The target was CoA pyrophosphatase from Allobacillus.

Target sequence: MKKEELLKRLESHQPDILGMPNTREHAVILPVIEKAEDLHILFEVRSQRMSRQPGEVCFPGGKIDSGETPQEAALREMHEEIGIHPDEVSFVRKLGMVTTPFGVKLHVFIGFLPSDLNLTLNPDEVEEVFSVPFTFFKNNPAIDHYIHMHMEPDEKFPTKDIPNGKNYKWQKVHYRENFYYYKNYVIWGLTALIVADFVERFQIR

Starting nanobody (VHH), numbered sequentially along the chain: QVQLVESGGGLVQPGRSLRLSCAASGYISSGSSMAWYRQAPGKQRELVASIFASGRTNYADSVKGRFTISRDNGKNTVYLQMNSLKPEDTAVYYCNVGLGDYWGQGTQVTVSS

All structures and effects on binding described here were computed, and none has been tested by experiment.

For F to Y at position 52, in CDR2 of the binder, the model expected binding to fall. In the starting design, which served as the parent, F52 lay against E127 and E128, two acidic residues on a strand of the target. Tyrosine keeps the ring and adds a hydroxyl at its tip, which could in principle donate a hydrogen bond to a carboxylate. The variant could not be placed on the target with confidence, however, so there were no new contacts to examine. One possibility is that the longer side chain did not fit the space beside the glutamates.

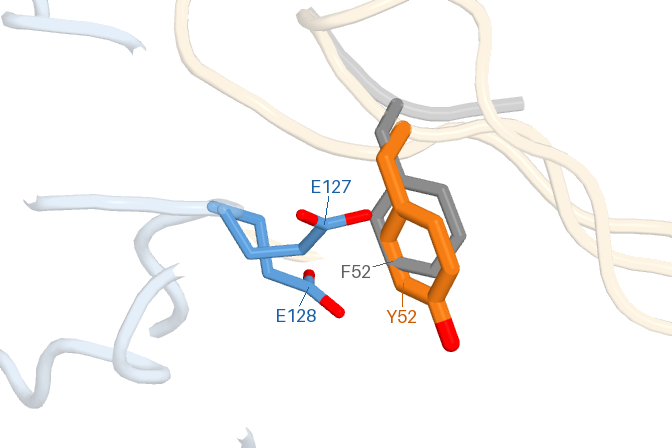
F to Y at position 52 is shown near target E127 and E128, with the old side chain in gray, the new one in orange and the target's residues in blue. Here and below, any dashes link polar atoms that lie close in one sampled model; some don't hold up in repeat predictions, and the text doesn't count them.

Y to L at position 27, in CDR1, was evaluated for its effect on binding, and the prediction was neutral. The parent's Y27 rested on target L117 and made hydrogen bonds to the L117 backbone and to N118. Leucine, which has no polar group in its side chain, gave up these interactions and only grazed target D116. Elsewhere, binder L99 picked up a contact with target F130. Either that gain offset the loss or the tyrosine had contributed less than its contacts suggested. The parent was retained.

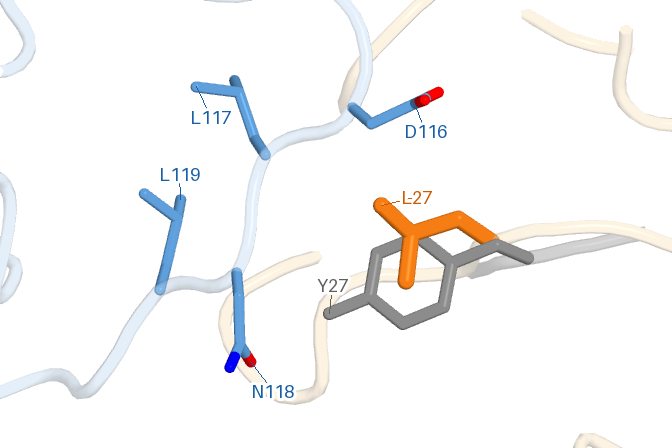
Y to L at position 27 is shown with target D116, L117, N118 and L119.

A CDR3 mutation, L to T at position 99, was predicted to weaken binding. L99 sat against target L42 and V129, which form a hydrophobic patch on the target's strands. No reliable pose emerged for the variant. Threonine is shorter, branches close to the backbone and carries a hydroxyl, so it probably covered the patch less well while bringing a polar group into nonpolar surroundings.

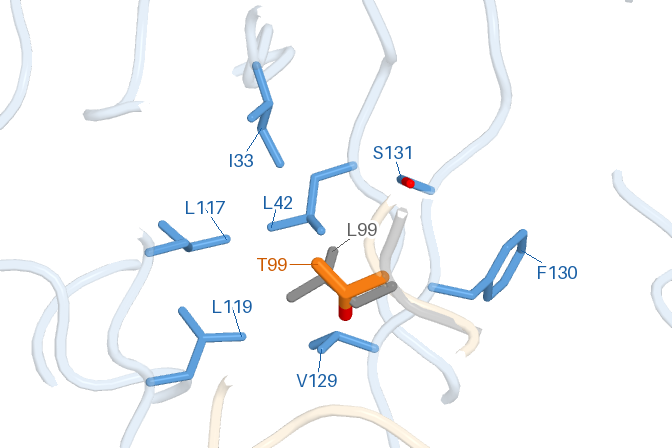
L to T at position 99 is shown among target I33, L42, L117, L119, V129, F130 and S131.

With G to N at position 98, also in CDR3, binding was expected to fall. The parent's G98 made a main-chain hydrogen bond with the main chain of target S131. The variant's position on the target was uncertain, leaving the cause open. Adding a side chain narrows the conformations available to a glycine position, and the small polar amide may have disturbed the backbone pairing without offering a useful contact in exchange.

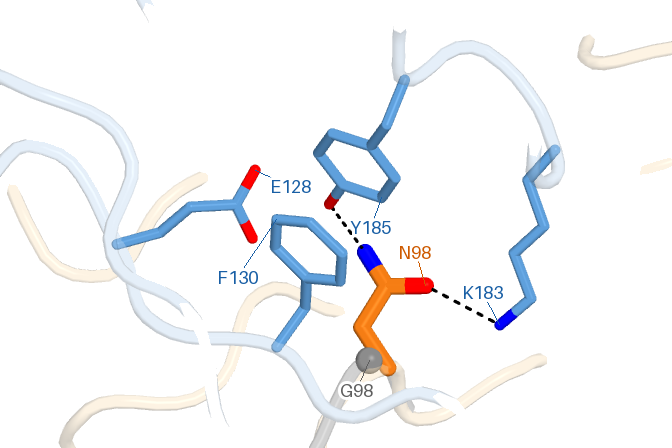
G to N at position 98 is shown with target E128, F130, K183 and Y185.

When N to R at position 96 was evaluated, the predicted effect was unfavorable. N96, in CDR3, made a hydrogen bond to K183 in a loop of the target, an interaction suited to the amide oxygen of asparagine. The arginine side chain cannot accept such a bond and would put a long, positively charged group near the lysine. This mismatch is a plausible cause, although the variant gave no dependable complex in which to check it.

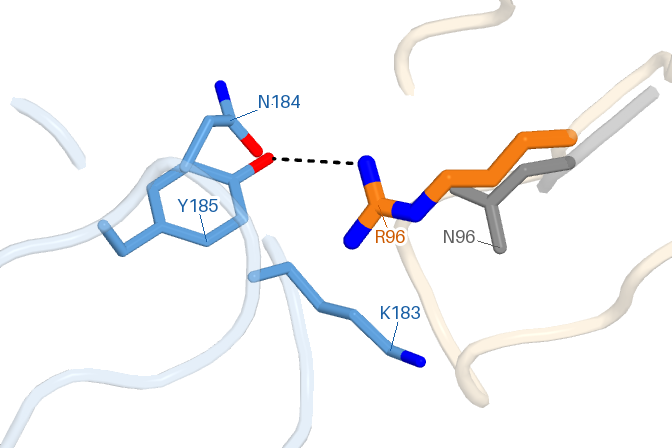
N to R at position 96 is shown with target K183, N184 and Y185.

Another substitution at that site, N to H at position 96, was predicted to weaken binding and likewise yielded no trustworthy pose. Histidine is mostly uncharged at neutral pH and can accept a hydrogen bond, so charge repulsion alone was unlikely to account for both results. Arginine and histidine are both larger than asparagine, which suggested that the bond to target K183 depended on a compact acceptor in the proper orientation.

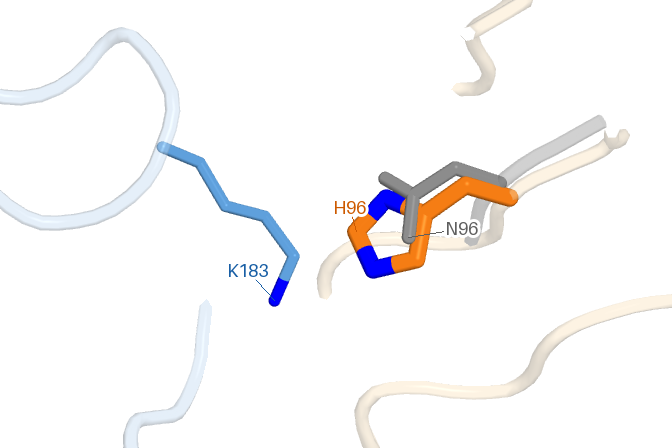
N to H at position 96 is shown beside target K183.

For L to W at position 99, the model expected binding to fall. Tryptophan offers more hydrophobic surface than the leucine that met target L42 and V129, but its ring system is broad and rigid, and the variant did not settle into a convincing pose. Since the smaller, more polar threonine had also fared worse, the patch appeared to select for shape as well as hydrophobicity, with leucine the closest match of the three.

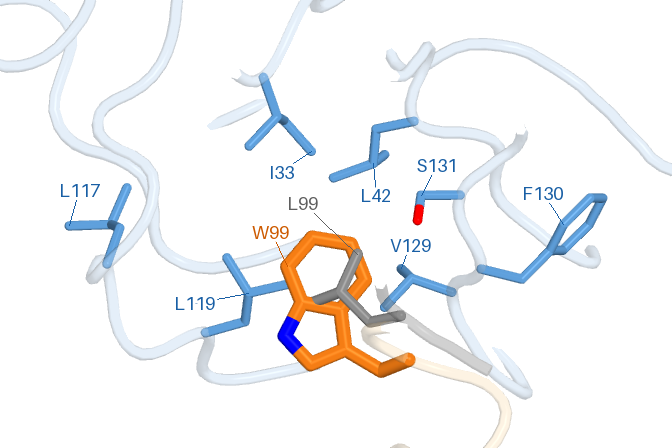
L to W at position 99 is shown among target I33, L42, L117, L119, V129, F130 and S131.

The computed verdict on S to E at position 32, in CDR1, was unfavorable. S32 made only marginal contact with target V129, and the variant's binding mode could not be established. Glutamate would bring a longer, negatively charged side chain up to a nonpolar residue that directly follows target E127 and E128. Crowding, charge repulsion or the cost of shielding a carboxylate from water could each have contributed.

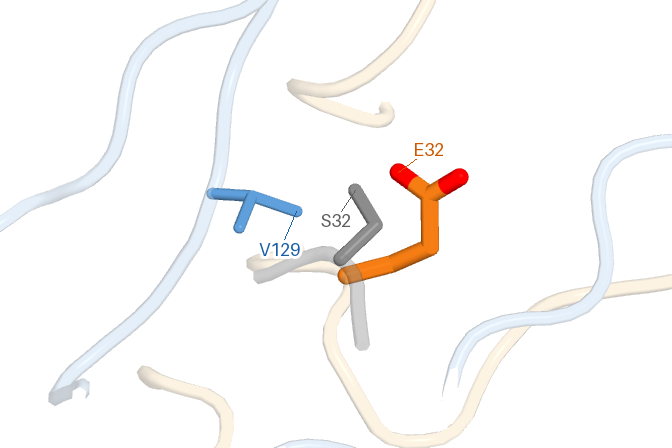
S to E at position 32 is shown beside target V129.

In CDR2, F to H at position 52 was predicted to strengthen binding. H52 kept the packing that phenylalanine had made with target E127 and E128 and added hydrogen bonds to both. Nearby, binder S33 gained a hydrogen bond to target Y185, and binder A53 and R56 came to rest on target E128 and Q48, respectively, while the bond from binder Y27 to the target L117 backbone was lost. Tyrosine had also offered a donor at this position, so polarity alone did not explain the result. Histidine carries its donor within a smaller ring, which probably let it reach the carboxylates without crowding them. This variant became the parent.

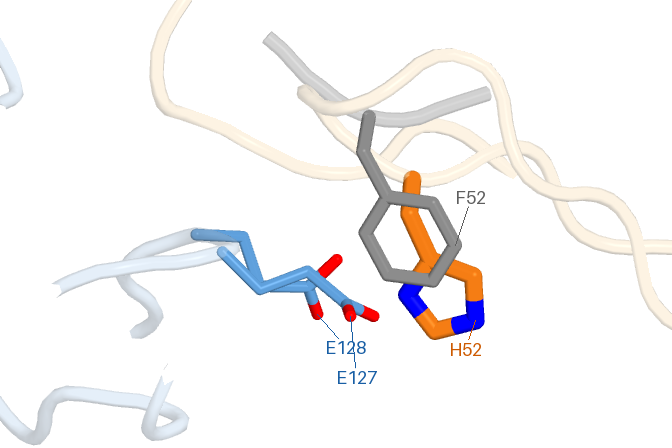
F to H at position 52 is shown with target E127 and E128.

For G to K at position 100, in CDR3, the model expected binding to fall sharply. G100 used its backbone to make a hydrogen bond with target S131, and the variant could not be positioned reliably. The loop may have needed glycine's small size or flexibility to approach the strand. A lysine would also add positive charge in the neighborhood of target K35 and K183.

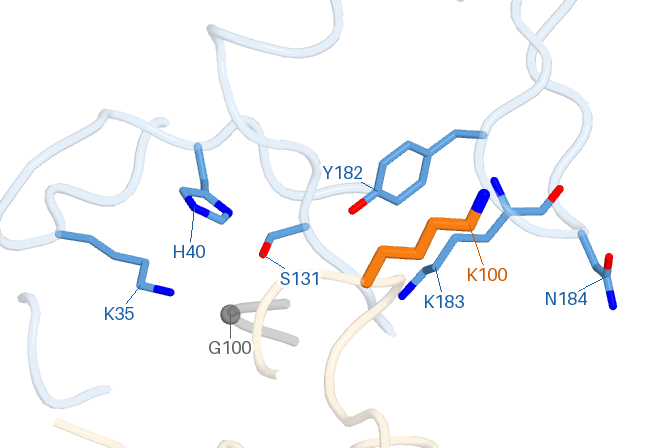
G to K at position 100 is shown with the variant laid onto the parent's pose, near target K35, H40, S131, Y182, K183 and N184.

G to Y at position 98 was evaluated next, and the predicted effect was strongly favorable. The glycine's main-chain bond to target S131 gave way to packing of the tyrosine against target K183 and Y185. An aromatic ring suits both the methylene chain of a lysine and the ring of another tyrosine, and this broad surface, which asparagine lacked, may explain why the two substitutions diverged.

The rest of the interface adjusted as well. The backbones of binder S33 and A53 formed hydrogen bonds to target E128, and binder S54 formed one to target E127. Binder L47, H52 and R56 lost their packing on target N184, E127 and Q48, respectively. The variant was carried forward as the parent, now containing H52 and Y98.

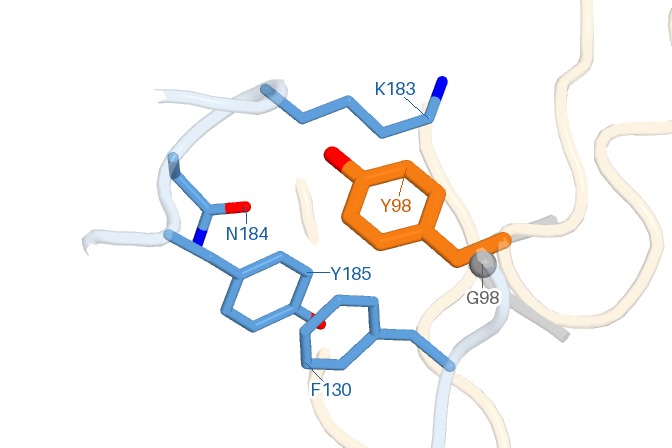
G to Y at position 98 is shown with target F130, K183, N184 and Y185.

Back in CDR1, Y to W at position 27 was predicted to weaken binding greatly. In this parent, Y27 lay along target D116, L117 and N118, with hydrogen bonds to N118 and to the backbones of L117 and L119. Tryptophan still touched L117 and N118 but made none of these bonds. The backbone bonds from binder S33 and A53 to target E128 also disappeared, as did the packing of binder S54 on target E127. Leucine had shed the tyrosine's hydrogen bonds with little effect, albeit in an earlier parent, so the likelier cause was that the bulky indole shifted the binder away from the glutamates.

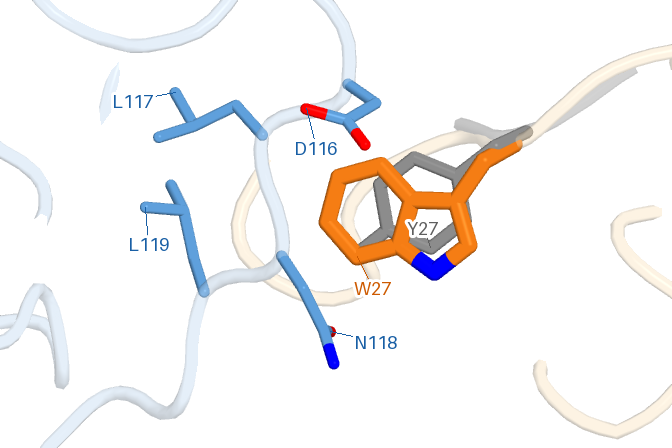
Y to W at position 27 is shown with target D116, L117, N118 and L119.

With S to T at position 32, binding was expected to rise. The serine had only brushed target E128 and V129, whereas threonine made a hydrogen bond to the V129 backbone. Binder L99 lost a contact with target F130 in the process. Threonine retains the hydroxyl, and its added methyl group may have held the residue in an orientation suited to the bond, without the length or charge of the glutamate tried earlier. The variant became the parent, adding T32 to H52 and Y98.

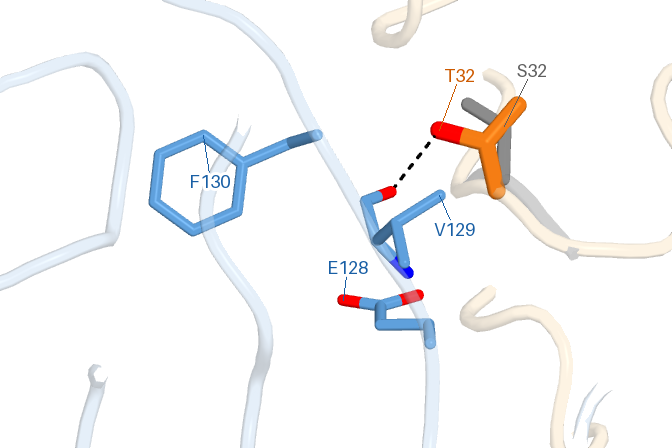
S to T at position 32 is shown with target E128, V129 and F130.

The reversion Y to G at position 98 was evaluated in this background, and the prediction was strongly unfavorable. Glycine recovered its main-chain bond with target S131 but gave up the packing on target K183 and Y185. Binder S33 also lost its hydrogen bonds to target E128, including the one from its backbone, and binder S54 lost its bond to target E127. This largely mirrored the forward mutation and supported the inference that Y98 both supplied contacts of its own and helped seat CDR1 and CDR2 against the glutamates. The tyrosine was kept.

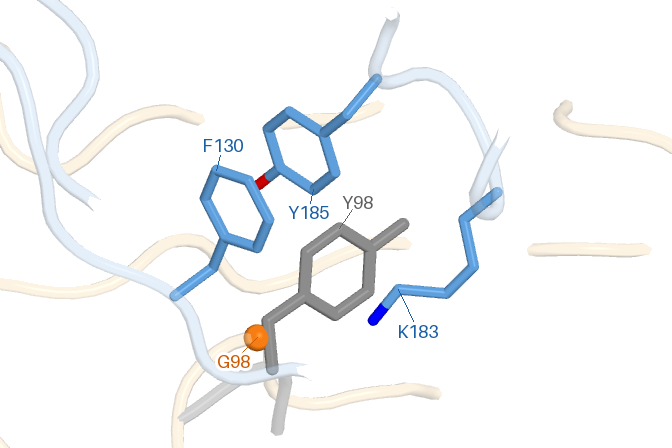
Y to G at position 98 is shown with target F130, K183 and Y185.

A CDR2 mutation, A to T at position 53, was predicted to weaken binding substantially. A53 sat against target E128 and bonded to it through the backbone, while T53 kept no consistent contact with the target. Binder S33 lost its backbone bond to E128 and its bond to target Y185, and binder S54 lost its bond to target E127. A new bond from binder Y27 to the target L119 backbone and renewed contact between binder L99 and target F130 did not compensate. The branched side chain probably prevented the close approach that these hydrogen bonds required, and the parent was retained.

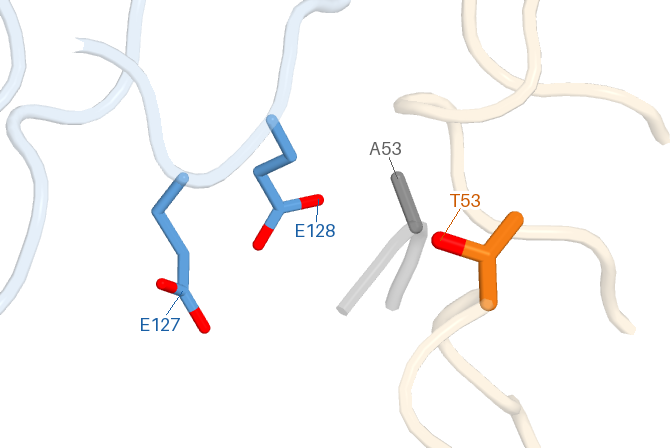
A to T at position 53 is shown with target E127 and E128.

The best design overall carried S to T at position 32, F to H at position 52 and G to Y at position 98. Its interface was modeled with confidence, and it was predicted to bind far better than the starting nanobody.

Final sequence: QVQLVESGGGLVQPGRSLRLSCAASGYISSGTSMAWYRQAPGKQRELVASIHASGRTNYADSVKGRFTISRDNGKNTVYLQMNSLKPEDTAVYYCNVYLGDYWGQGTQVTVSS

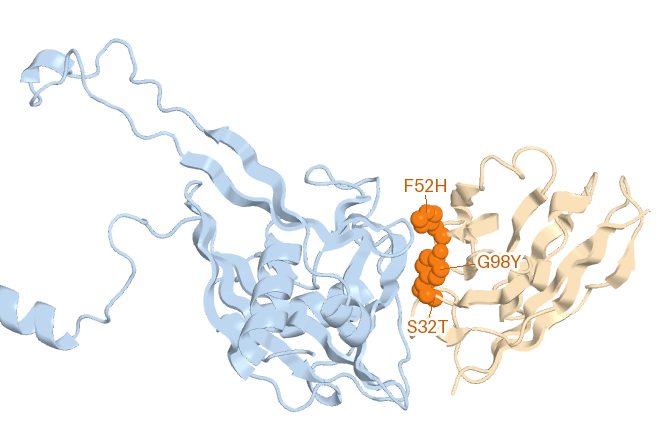
The whole final complex is shown with the target in pale blue, the binder in pale orange and the side chains that differ from the start as orange spheres.

Taken together, the predictions favored a binder that closely followed the target strand from E127 to S131. Target E128 was the center of a hydrogen-bond network involving binder S33, H52 and A53, while target E127 took a hydrogen bond from S54 and a salt bridge from R56. Binder G31 and T32 bonded to the backbone of target V129, and the backbone of G100 bonded to target S131. The preferred side chains along this strand were compact: a small hydroxyl-bearing residue at 32, a ring with a built-in donor at 52, alanine at 53 and glycine at 100.

In CDR3, the predictions favored an aromatic ring at 98 against target K183 and Y185, and a medium-sized aliphatic residue at 99 against target L42, L117 and V129. Target K183 was further held by the small amide of binder N96 and a salt bridge from D101, while binder Y102 rested on target K35. Position 27 accepted leucine in the starting design and was not among the final contacts, but tryptophan there was strongly disfavored. The models also argued against extra bulk at 52, 53, 96 and 100, glutamate at 32, glycine or asparagine at 98, and either a short polar or an oversized residue at 99.